Tuning a minibinder against a Eubacterium phosphoesterase

The target is a phosphoesterase from Eubacterium: MRIGVVSDSHGNSRTLKQAIDAMGPVAVIFHLGDYVSDGESIKRMVDIPVITLRGNMDIGYEEGEDFVKTQFGGKTIIACHGHEFGVKGSLNTLFYKAKSEGADIVLYGHTHMPLVEKEEGILFMNPGALTYSHPGVDKSYGVLTIEDDVVNGEIHSVK

The starting design is an 82-residue minibinder: QERLELDVTSDPELQAALAEFRAARRRLRAERPGRRPPRALLRVFRRAGGELGFILSWRNDGTLEQVWVDTAEEAARELERR

Folding the sequences together gives this model.
């Protein structure tokens, strides 16, 4: 089972489409916010489920979710944009939230920095951003793979 | 009052899966009279390999919660467990 993860596209619809095309077949796509309208636009590109989170720049929009908890194949995924958990400062608050929810996987954005790390058996993924924000950091998306009770995460650059 | 929203198409296989879901629900509700599951949305879709997938979604204190299962009976069990 492959899961697509994108975030922080900030109206860059060309790069968003590039990422969606490049990731190939996935069962679901998460757009982790900034902007909700970008995440909702994916629903017009694909026939698979799309889950859209609200970012810090999505105040006043009615679409998207502030926090999602999803179970796939015996794995619990939580997803958020991350701004309400202070992820630019540290992952501590989000980590404790993940433990309280029984999460196996945490998807977050906001920092524009791609990351795949395991902490106490919990896989954290930030797919990076689909807009420029940091010198030397490519635009990127993530792919999760859940097979035979094994969770892997990969970050892919977008040119 | 309980409510179930369905993402239904004209596909006969999807309609049959929905009928199986409803039948499983009726059986499970008879075992637990008075149980009121939360309002939920069921989406039934065809996977790339041609088999069916099921997504049950509901809200818990503003959080969207979902479970993805492989059969109509599993979907009914998840709904009635809530």
């Amino acid at each position: 089972m492959r899961i697509g993860v994108v975030s922080d596209s900030h109206g860059n619809s060309r790069t968003l489409k590039q990422a969606i095309d490049a990731m190939g077949p996935v069962a679901v796509i998460f757009h982790l916010g900034d902007y909700v309208s970008d995440g909702e636009s994916i629903k017009r590109m694909v026939d698979i489920p799309v889950i859209t989170l609200r970012g810090n720049m999505d105040i006043g929009y009615e679409e998207g979710e502030d926090f999602v908890k999803t179970q796939f194949g015996g794995k619990t995924i939580i997803a958020c944009h991350g701004h309400e958990f202070g992820v630019k400062g540290s992952l501590n608050t989000l980590f404790y939230k993940a433990k309280s929810e029984g999460a196996d996987i945490v998807l977050y954005g906001h920092t524009h920095m791609p990351l795949v790390e395991k902490e106490e058996g919990i896989l954290f993924m930030n797919p990076g951003a689909l807009t420029y924000s940091h010198p030397g950091v490519d635009k990127s998306y993530g792919v999760l793979t859940i097979e035979d009770d094994v969770v892997n995460g990969e970050i892919h650059s977008v040119k | 009052q309980e409510r179930l929203e369905l993402d239904v198409t004209s596909d006969p296989e999807l309609q049959a899966a929905l009928a199986e879901f409803r039948a499983a629900r009726r059986r499970l509700r008879a075992e637990r009279p008075g149980r009121r599951p939360p309002r939920a949305l069921l989406r039934v879709f065809r996977r790339a390999g041609g088999e069916l997938g099921f997504i049950l979604s509901w809200r818990n204190d503003g959080t969207l919660e979902q479970v993805w299962v492989d059969t109509a009976e599993e979907a009914a069990r998840e709904l009635e467990r809530r």

Every structure and binding outcome here is a prediction from a modeled interface, not a measurement.

1. Is the binder with V67L predicted to be weaker or stronger? Neither, so the starting design remains the running best. Val67, on the binder's third strand, rests against target Gln71, and leucine does the same. The extra carbon seems to be tolerated without finding anything new to touch.

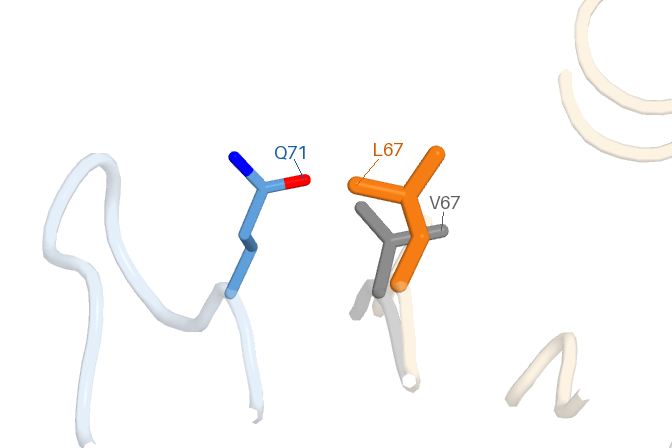
V67L beside target Gln71, with the old side chain in gray, the new one in orange and the target in blue. Throughout, dashed lines are the polar contacts of just the one model drawn; the description keeps to bonds found in a majority of the models.

2. Does W68N bring stronger predicted binding than the running best? No, binding weakens. Binder Trp68, also on the third strand, lies against target Val28, Pro49 and Phe72 and makes a backbone hydrogen bond with Gln71. The asparagine variant cannot be placed reliably on the target, probably because a small polar amide covers this hydrophobic patch poorly.

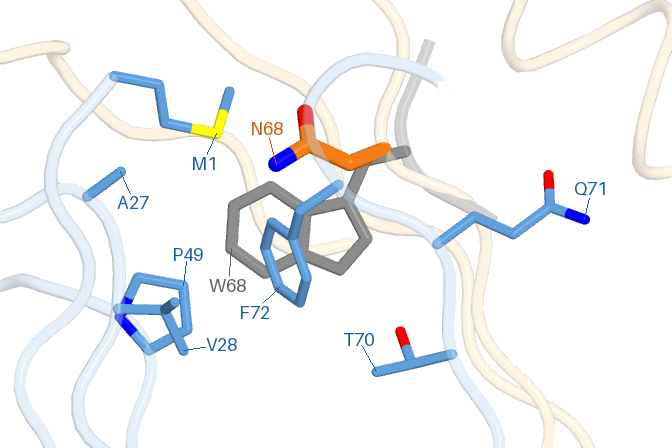
W68N with target residues including Val28, Pro49, Gln71 and Phe72.

3. Is the R43W+R59E+L64R variant expected to bind less well than the running best? Yes, less well, and its position becomes uncertain. In the running best, Arg43 touches target Pro49, Arg59 forms a salt bridge with target Glu65, and Leu64 meets target Glu65 and Val68. Reversing the charge at 59 could turn attraction into repulsion, though any of the three substitutions may contribute.

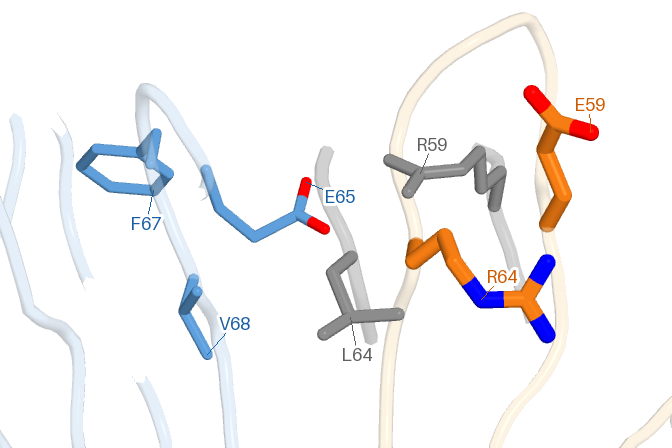
L64R and R59E laid onto the earlier pose, near target Glu65, Phe67 and Val68.

4. Is modeled binding preserved, improved or reduced following Q66L? Reduced. Binder Gln66 pairs its backbone with target Lys69 and Gln71, as neighboring strands do in a sheet, and also hydrogen-bonds to Thr70. Leucine has no polar group on its side chain, which may be why this variant finds no dependable binding mode.

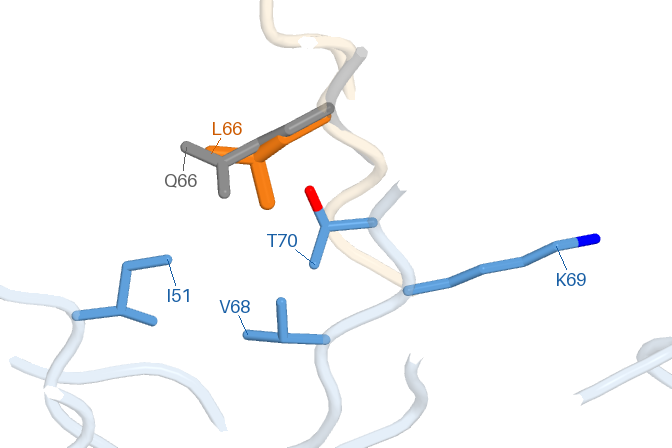
Q66L among target Ile51, Val68, Lys69 and Thr70.

5. What is the predicted consequence of L4E+R59T+W68L for target engagement? Probably weaker engagement, with no clear docking position. Binder Leu4 sits in a loop without steady target contact, so the other two substitutions are likelier causes. Threonine cannot keep the salt bridge to target Glu65, and leucine offers the hydrophobic patch less surface than tryptophan.

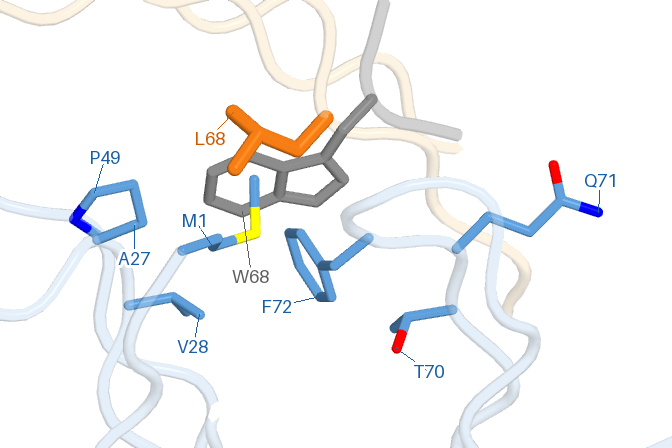
W68L with target residues including Val28, Pro49 and Phe72.

6. Weaker or stronger in the model: the binder with R59M+V67R+R82H? Weaker, and its placement is unreliable. Methionine removes the charge that pairs with target Glu65, while V67R puts a long, charged side chain where valine meets target Gln71. Binder Arg82 only grazes Gln71 to begin with. Losing the salt bridge is a plausible cause, but it is not tested alone.

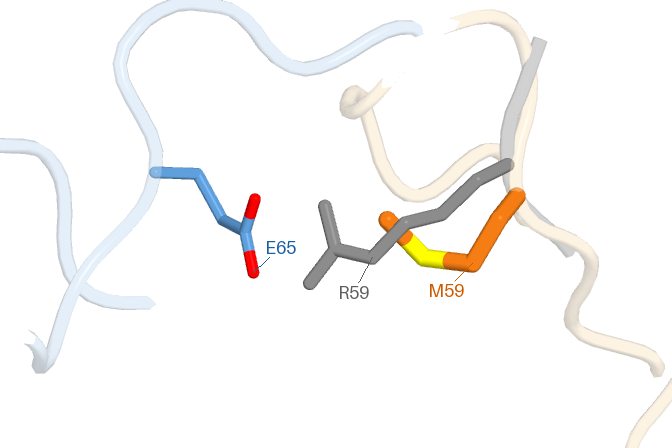
R59M laid onto the earlier pose, opposite target Glu65.

7. Does W68F bring about stronger computed binding than that of the running best? Yes, and this variant becomes the running best. Binder Phe68 keeps the contacts with target Val28, Pro49 and Phe72 and the backbone bond to Gln71, and adds Ile51 and Thr70. The smaller aromatic ring appears to fit the patch more closely, enough to outweigh a lost backbone hydrogen bond between binder Leu64 and target Phe67.

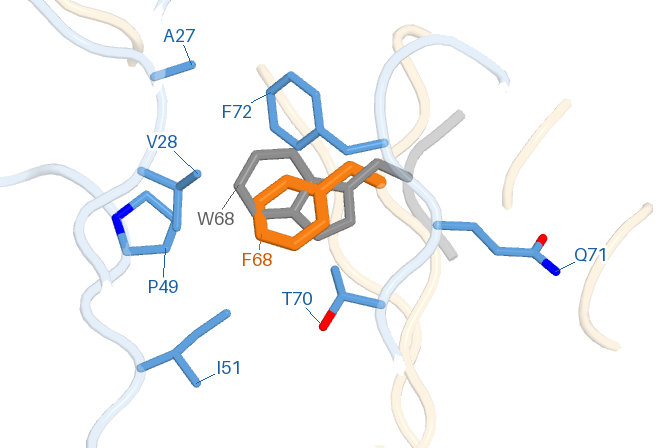
W68F amid target Val28, Pro49, Ile51, Thr70 and Phe72.

8. Is the Q15R+D61S+F68W variant predicted to bind less well than the running best? Yes, less well. Binder positions 15, in the first helix, and 61, in a loop, have no lasting target contact before or after. The restored tryptophan holds on to target Val28, Gln71 and Phe72 but loses Pro49, Ile51 and Thr70, again suggesting that phenylalanine is the closer fit.

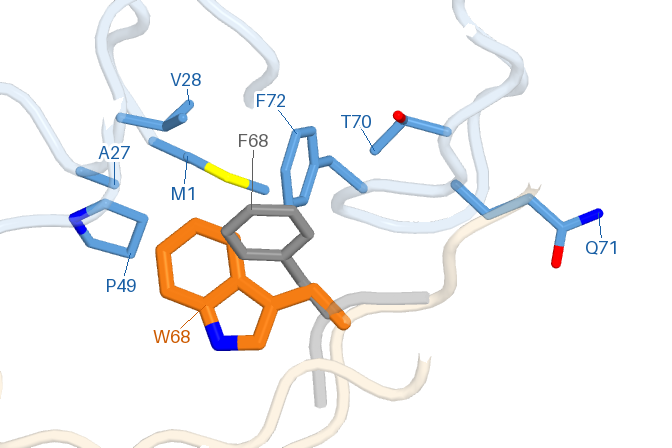
F68W with target residues including Val28, Pro49, Thr70 and Phe72.

9. Is predicted binding preserved, improved or reduced following R43K+E65D+F68G? Greatly reduced, and no trustworthy complex emerges. The first two substitutions keep their charges, at binder Arg43, which skims target Asp47, Ile48 and Pro49, and binder Glu65, which leans on target Lys69. Glycine is the main suspect, since it strips the whole ring from the patch and tends to destabilize strands.

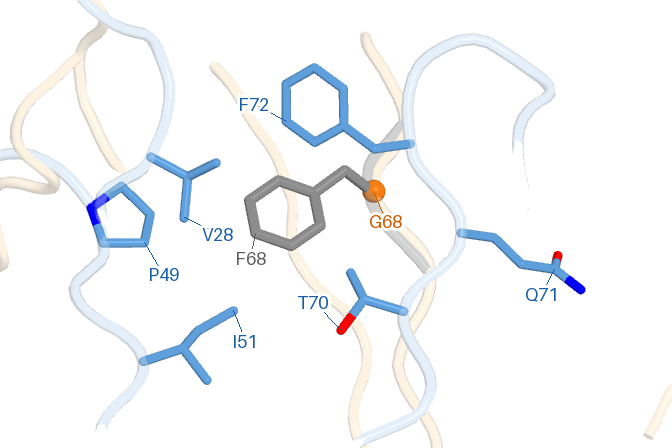
F68G laid onto the earlier pose, facing target Val28, Pro49, Ile51 and Phe72.

10. What should F68V do to modeled target engagement? Probably weaken it greatly. Valine is hydrophobic and well suited to strands, yet the binder loses its well-defined position. Its short side chain presumably cannot span target Val28, Pro49, Ile51, Thr70 and Phe72 as the ring does, so size and shape seem to matter along with hydrophobicity.

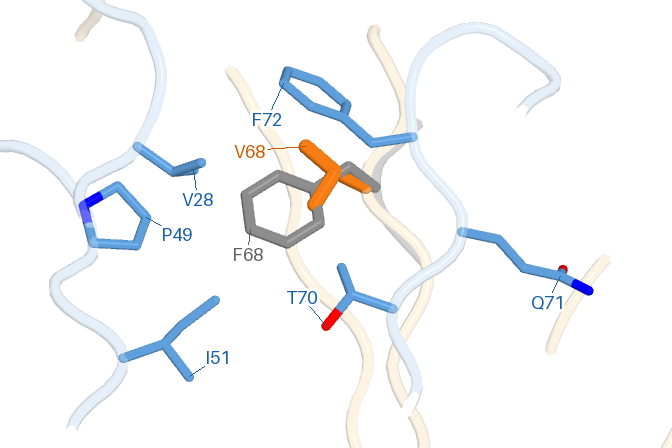
F68V facing target Val28, Pro49, Ile51, Thr70 and Phe72.

11. Is the binder with L64D+E65Q predicted to be weaker or stronger? Much weaker, with no reliable placement. Binder Leu64 sits against target Glu65 and Val68 and makes a backbone bond with Lys69, so aspartate would bring a negative charge next to an acid and a nonpolar group. E65Q also removes the binder's negative charge beside target Lys69. Either substitution could be costly.

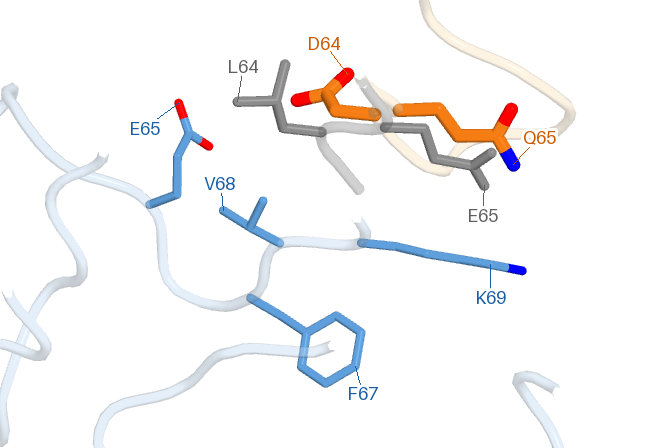
L64D and E65Q laid onto the earlier pose, along target Glu65, Phe67, Val68 and Lys69.

12. Does R43A+R59L+V67I give stronger predicted binding than the running best? No, binding weakens sharply and the arrangement of the complex is unresolved. Alanine removes most of binder Arg43 from beside the target loop at Asp47 to Pro49, and leucine cannot form the salt bridge with target Glu65. Since binder position 67 tolerates leucine, isoleucine there seems the least likely cause.

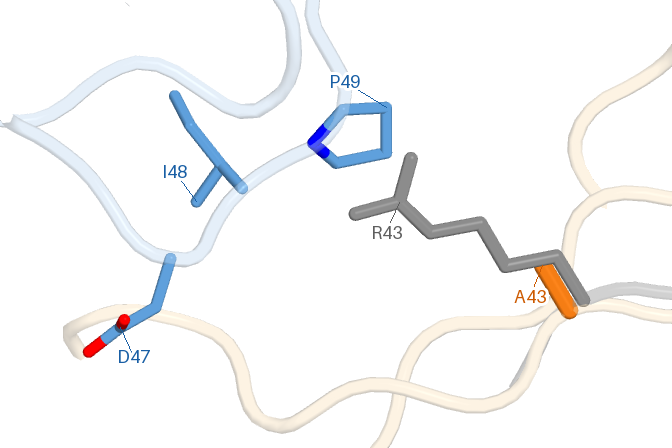
R43A laid onto the earlier pose, near target Asp47, Ile48 and Pro49.

13. Is the Q66N variant expected to bind less well than the running best? No, it is predicted to bind better and takes over as the running best. Binder Asn66 retains the backbone bonds to target Lys69 and Gln71, and still touches and hydrogen-bonds to Thr70, while binder Phe68 loses target Ile51. The contacts do not explain the gain, though a shorter amide may give up less freedom on binding.

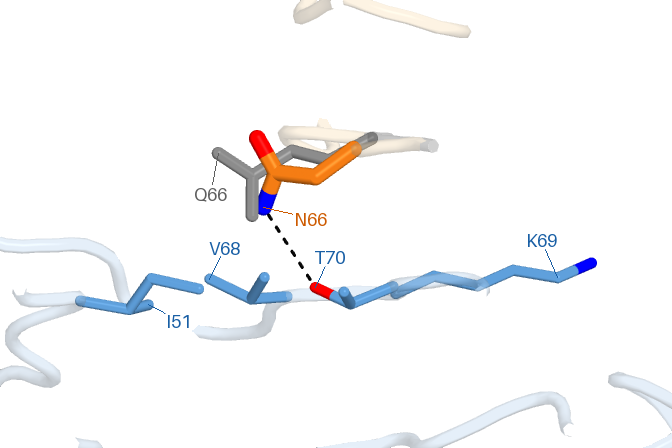
Q66N among target Ile51, Val68, Lys69 and Thr70.

14. Is computed binding preserved, improved or reduced following D7P+I55V? Improved, and both substitutions carry forward. Binder position 7 lies in a loop with no steady hold on the target, and position 55, on the second strand, only brushes target Pro49 with either side chain. Proline might stiffen the loop, but the contacts offer no explanation.

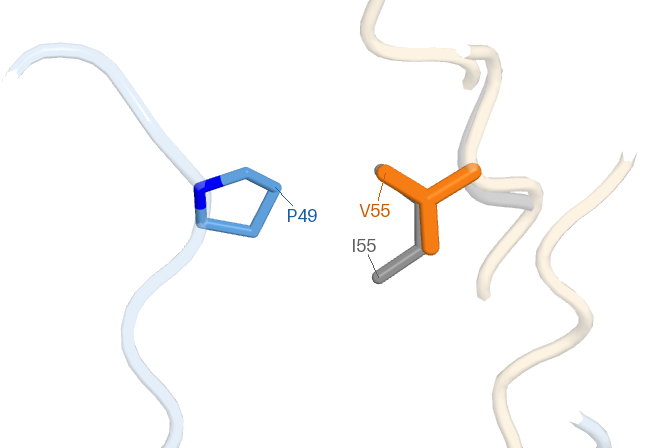
I55V next to target Pro49.

15. What is the predicted effect of L4V+R46Y+A48P on target engagement? Probably stronger engagement, and all three join the running best. In a binder loop, Ala48 touches target Pro25, whereas proline reaches both Pro25 and Val26. Binder Arg43 also gains a hydrogen bond to the backbone of target Asp47. Binder position 46 still only grazes target Ile48, and position 4 has no regular partner. The added nonpolar contact and hydrogen bond could explain the gain, but no single substitution can take the credit.

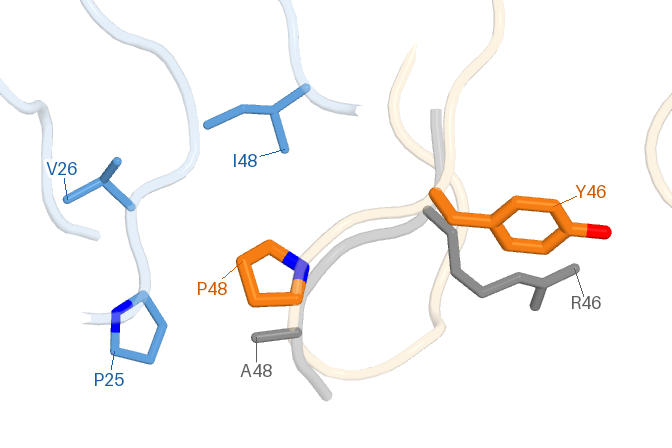
A48P and R46Y beside target Pro25, Val26 and Ile48.

16. Weaker or stronger in the model: the binder with R59N+N66Y? Weaker. Binder Tyr66 keeps the backbone pairing and reaches target Ile51 and Val68, but gives up the hydrogen bond to Thr70. Binder Asn59 loses the salt bridge to target Glu65, and binder Leu64 comes away from target Val68. The ring's extra contacts apparently do not make up for these losses.

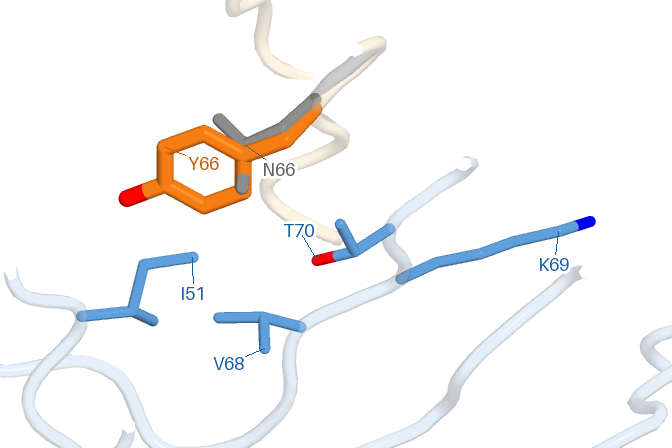
N66Y among target Ile51, Val68, Lys69 and Thr70.

17. Does P37R bring about stronger predicted binding than that of the running best? No, binding weakens. Neither residue at this binder loop position touches the target consistently, so the contacts give no reason. Proline may help hold the loop in a shape that supports the fold.

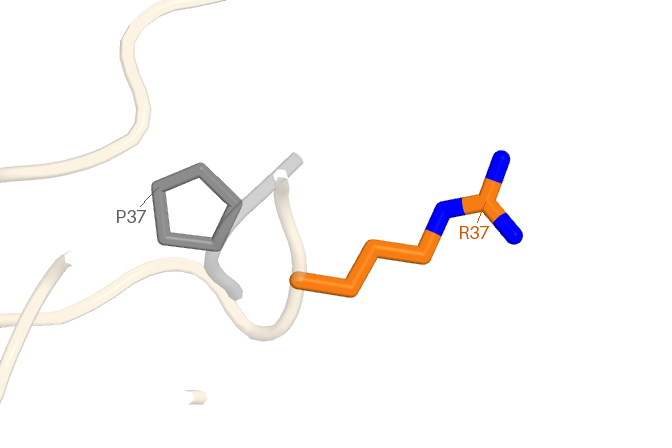
P37R, with no target residue close enough to be drawn.

18. Is the R59E+F68W variant predicted to bind less well than the running best? Yes, far less well, and it has no convincing position on the target. Binder Glu59 would face the like-charged target Glu65, while tryptophan replaces the ring that seems to suit target Val28, Pro49, Thr70 and Phe72 better. Both substitutions probably contribute.

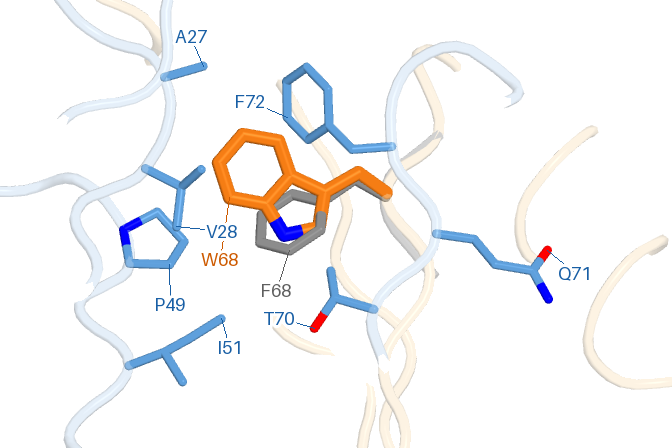
F68W laid onto the earlier pose, near target Val28, Pro49, Thr70 and Phe72.

The overall best design carries L4V+D7P+R46Y+A48P+I55V+Q66N+W68F, has a confidently modeled interface, and is predicted to bind far better than the start: QERVELPVTSDPELQAALAEFRAARRRLRAERPGRRPPRALLRVFYRPGGELGFVLSWRNDGTLENVFVDTAEEAARELERR

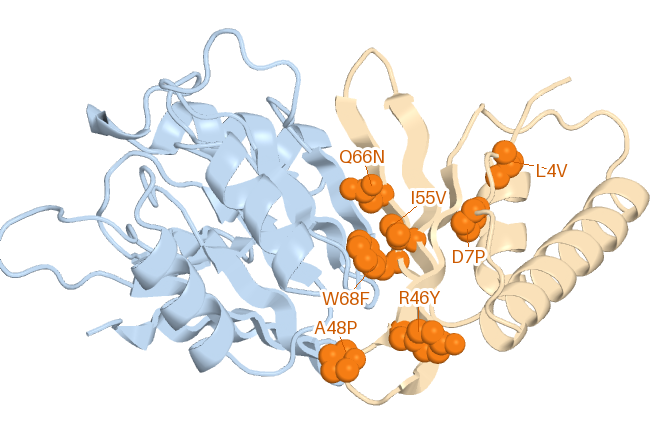
The whole final complex, with the target in pale blue, the binder in pale orange and the side chains that differ from the start as orange spheres.

The predictions favor a binder whose third strand pairs with target Lys69 and Gln71 through the backbone at positions 64, 66 and 68. At 68, they favor an aromatic ring over target Val28, Pro49 and Phe72, with phenylalanine ahead of tryptophan. At 66, they favor an amide that hydrogen-bonds to target Thr70, with asparagine ahead of glutamine. Position 67 accepts valine or leucine.

The evidence for the surrounding binder positions comes only from combined substitutions. It points to arginine at 59 opposite target Glu65, leucine at 64 against target Val68, arginine at 43 beside target Asp47 and Pro49, and proline at 48 against target Pro25 and Val26.

On the binder, the predictions argue against small or nonaromatic residues at 68, giving up the amide at 66, a charge at 64, and a neutral or acidic residue at 59. They also favor keeping Pro37, even though it makes no steady contact with the target.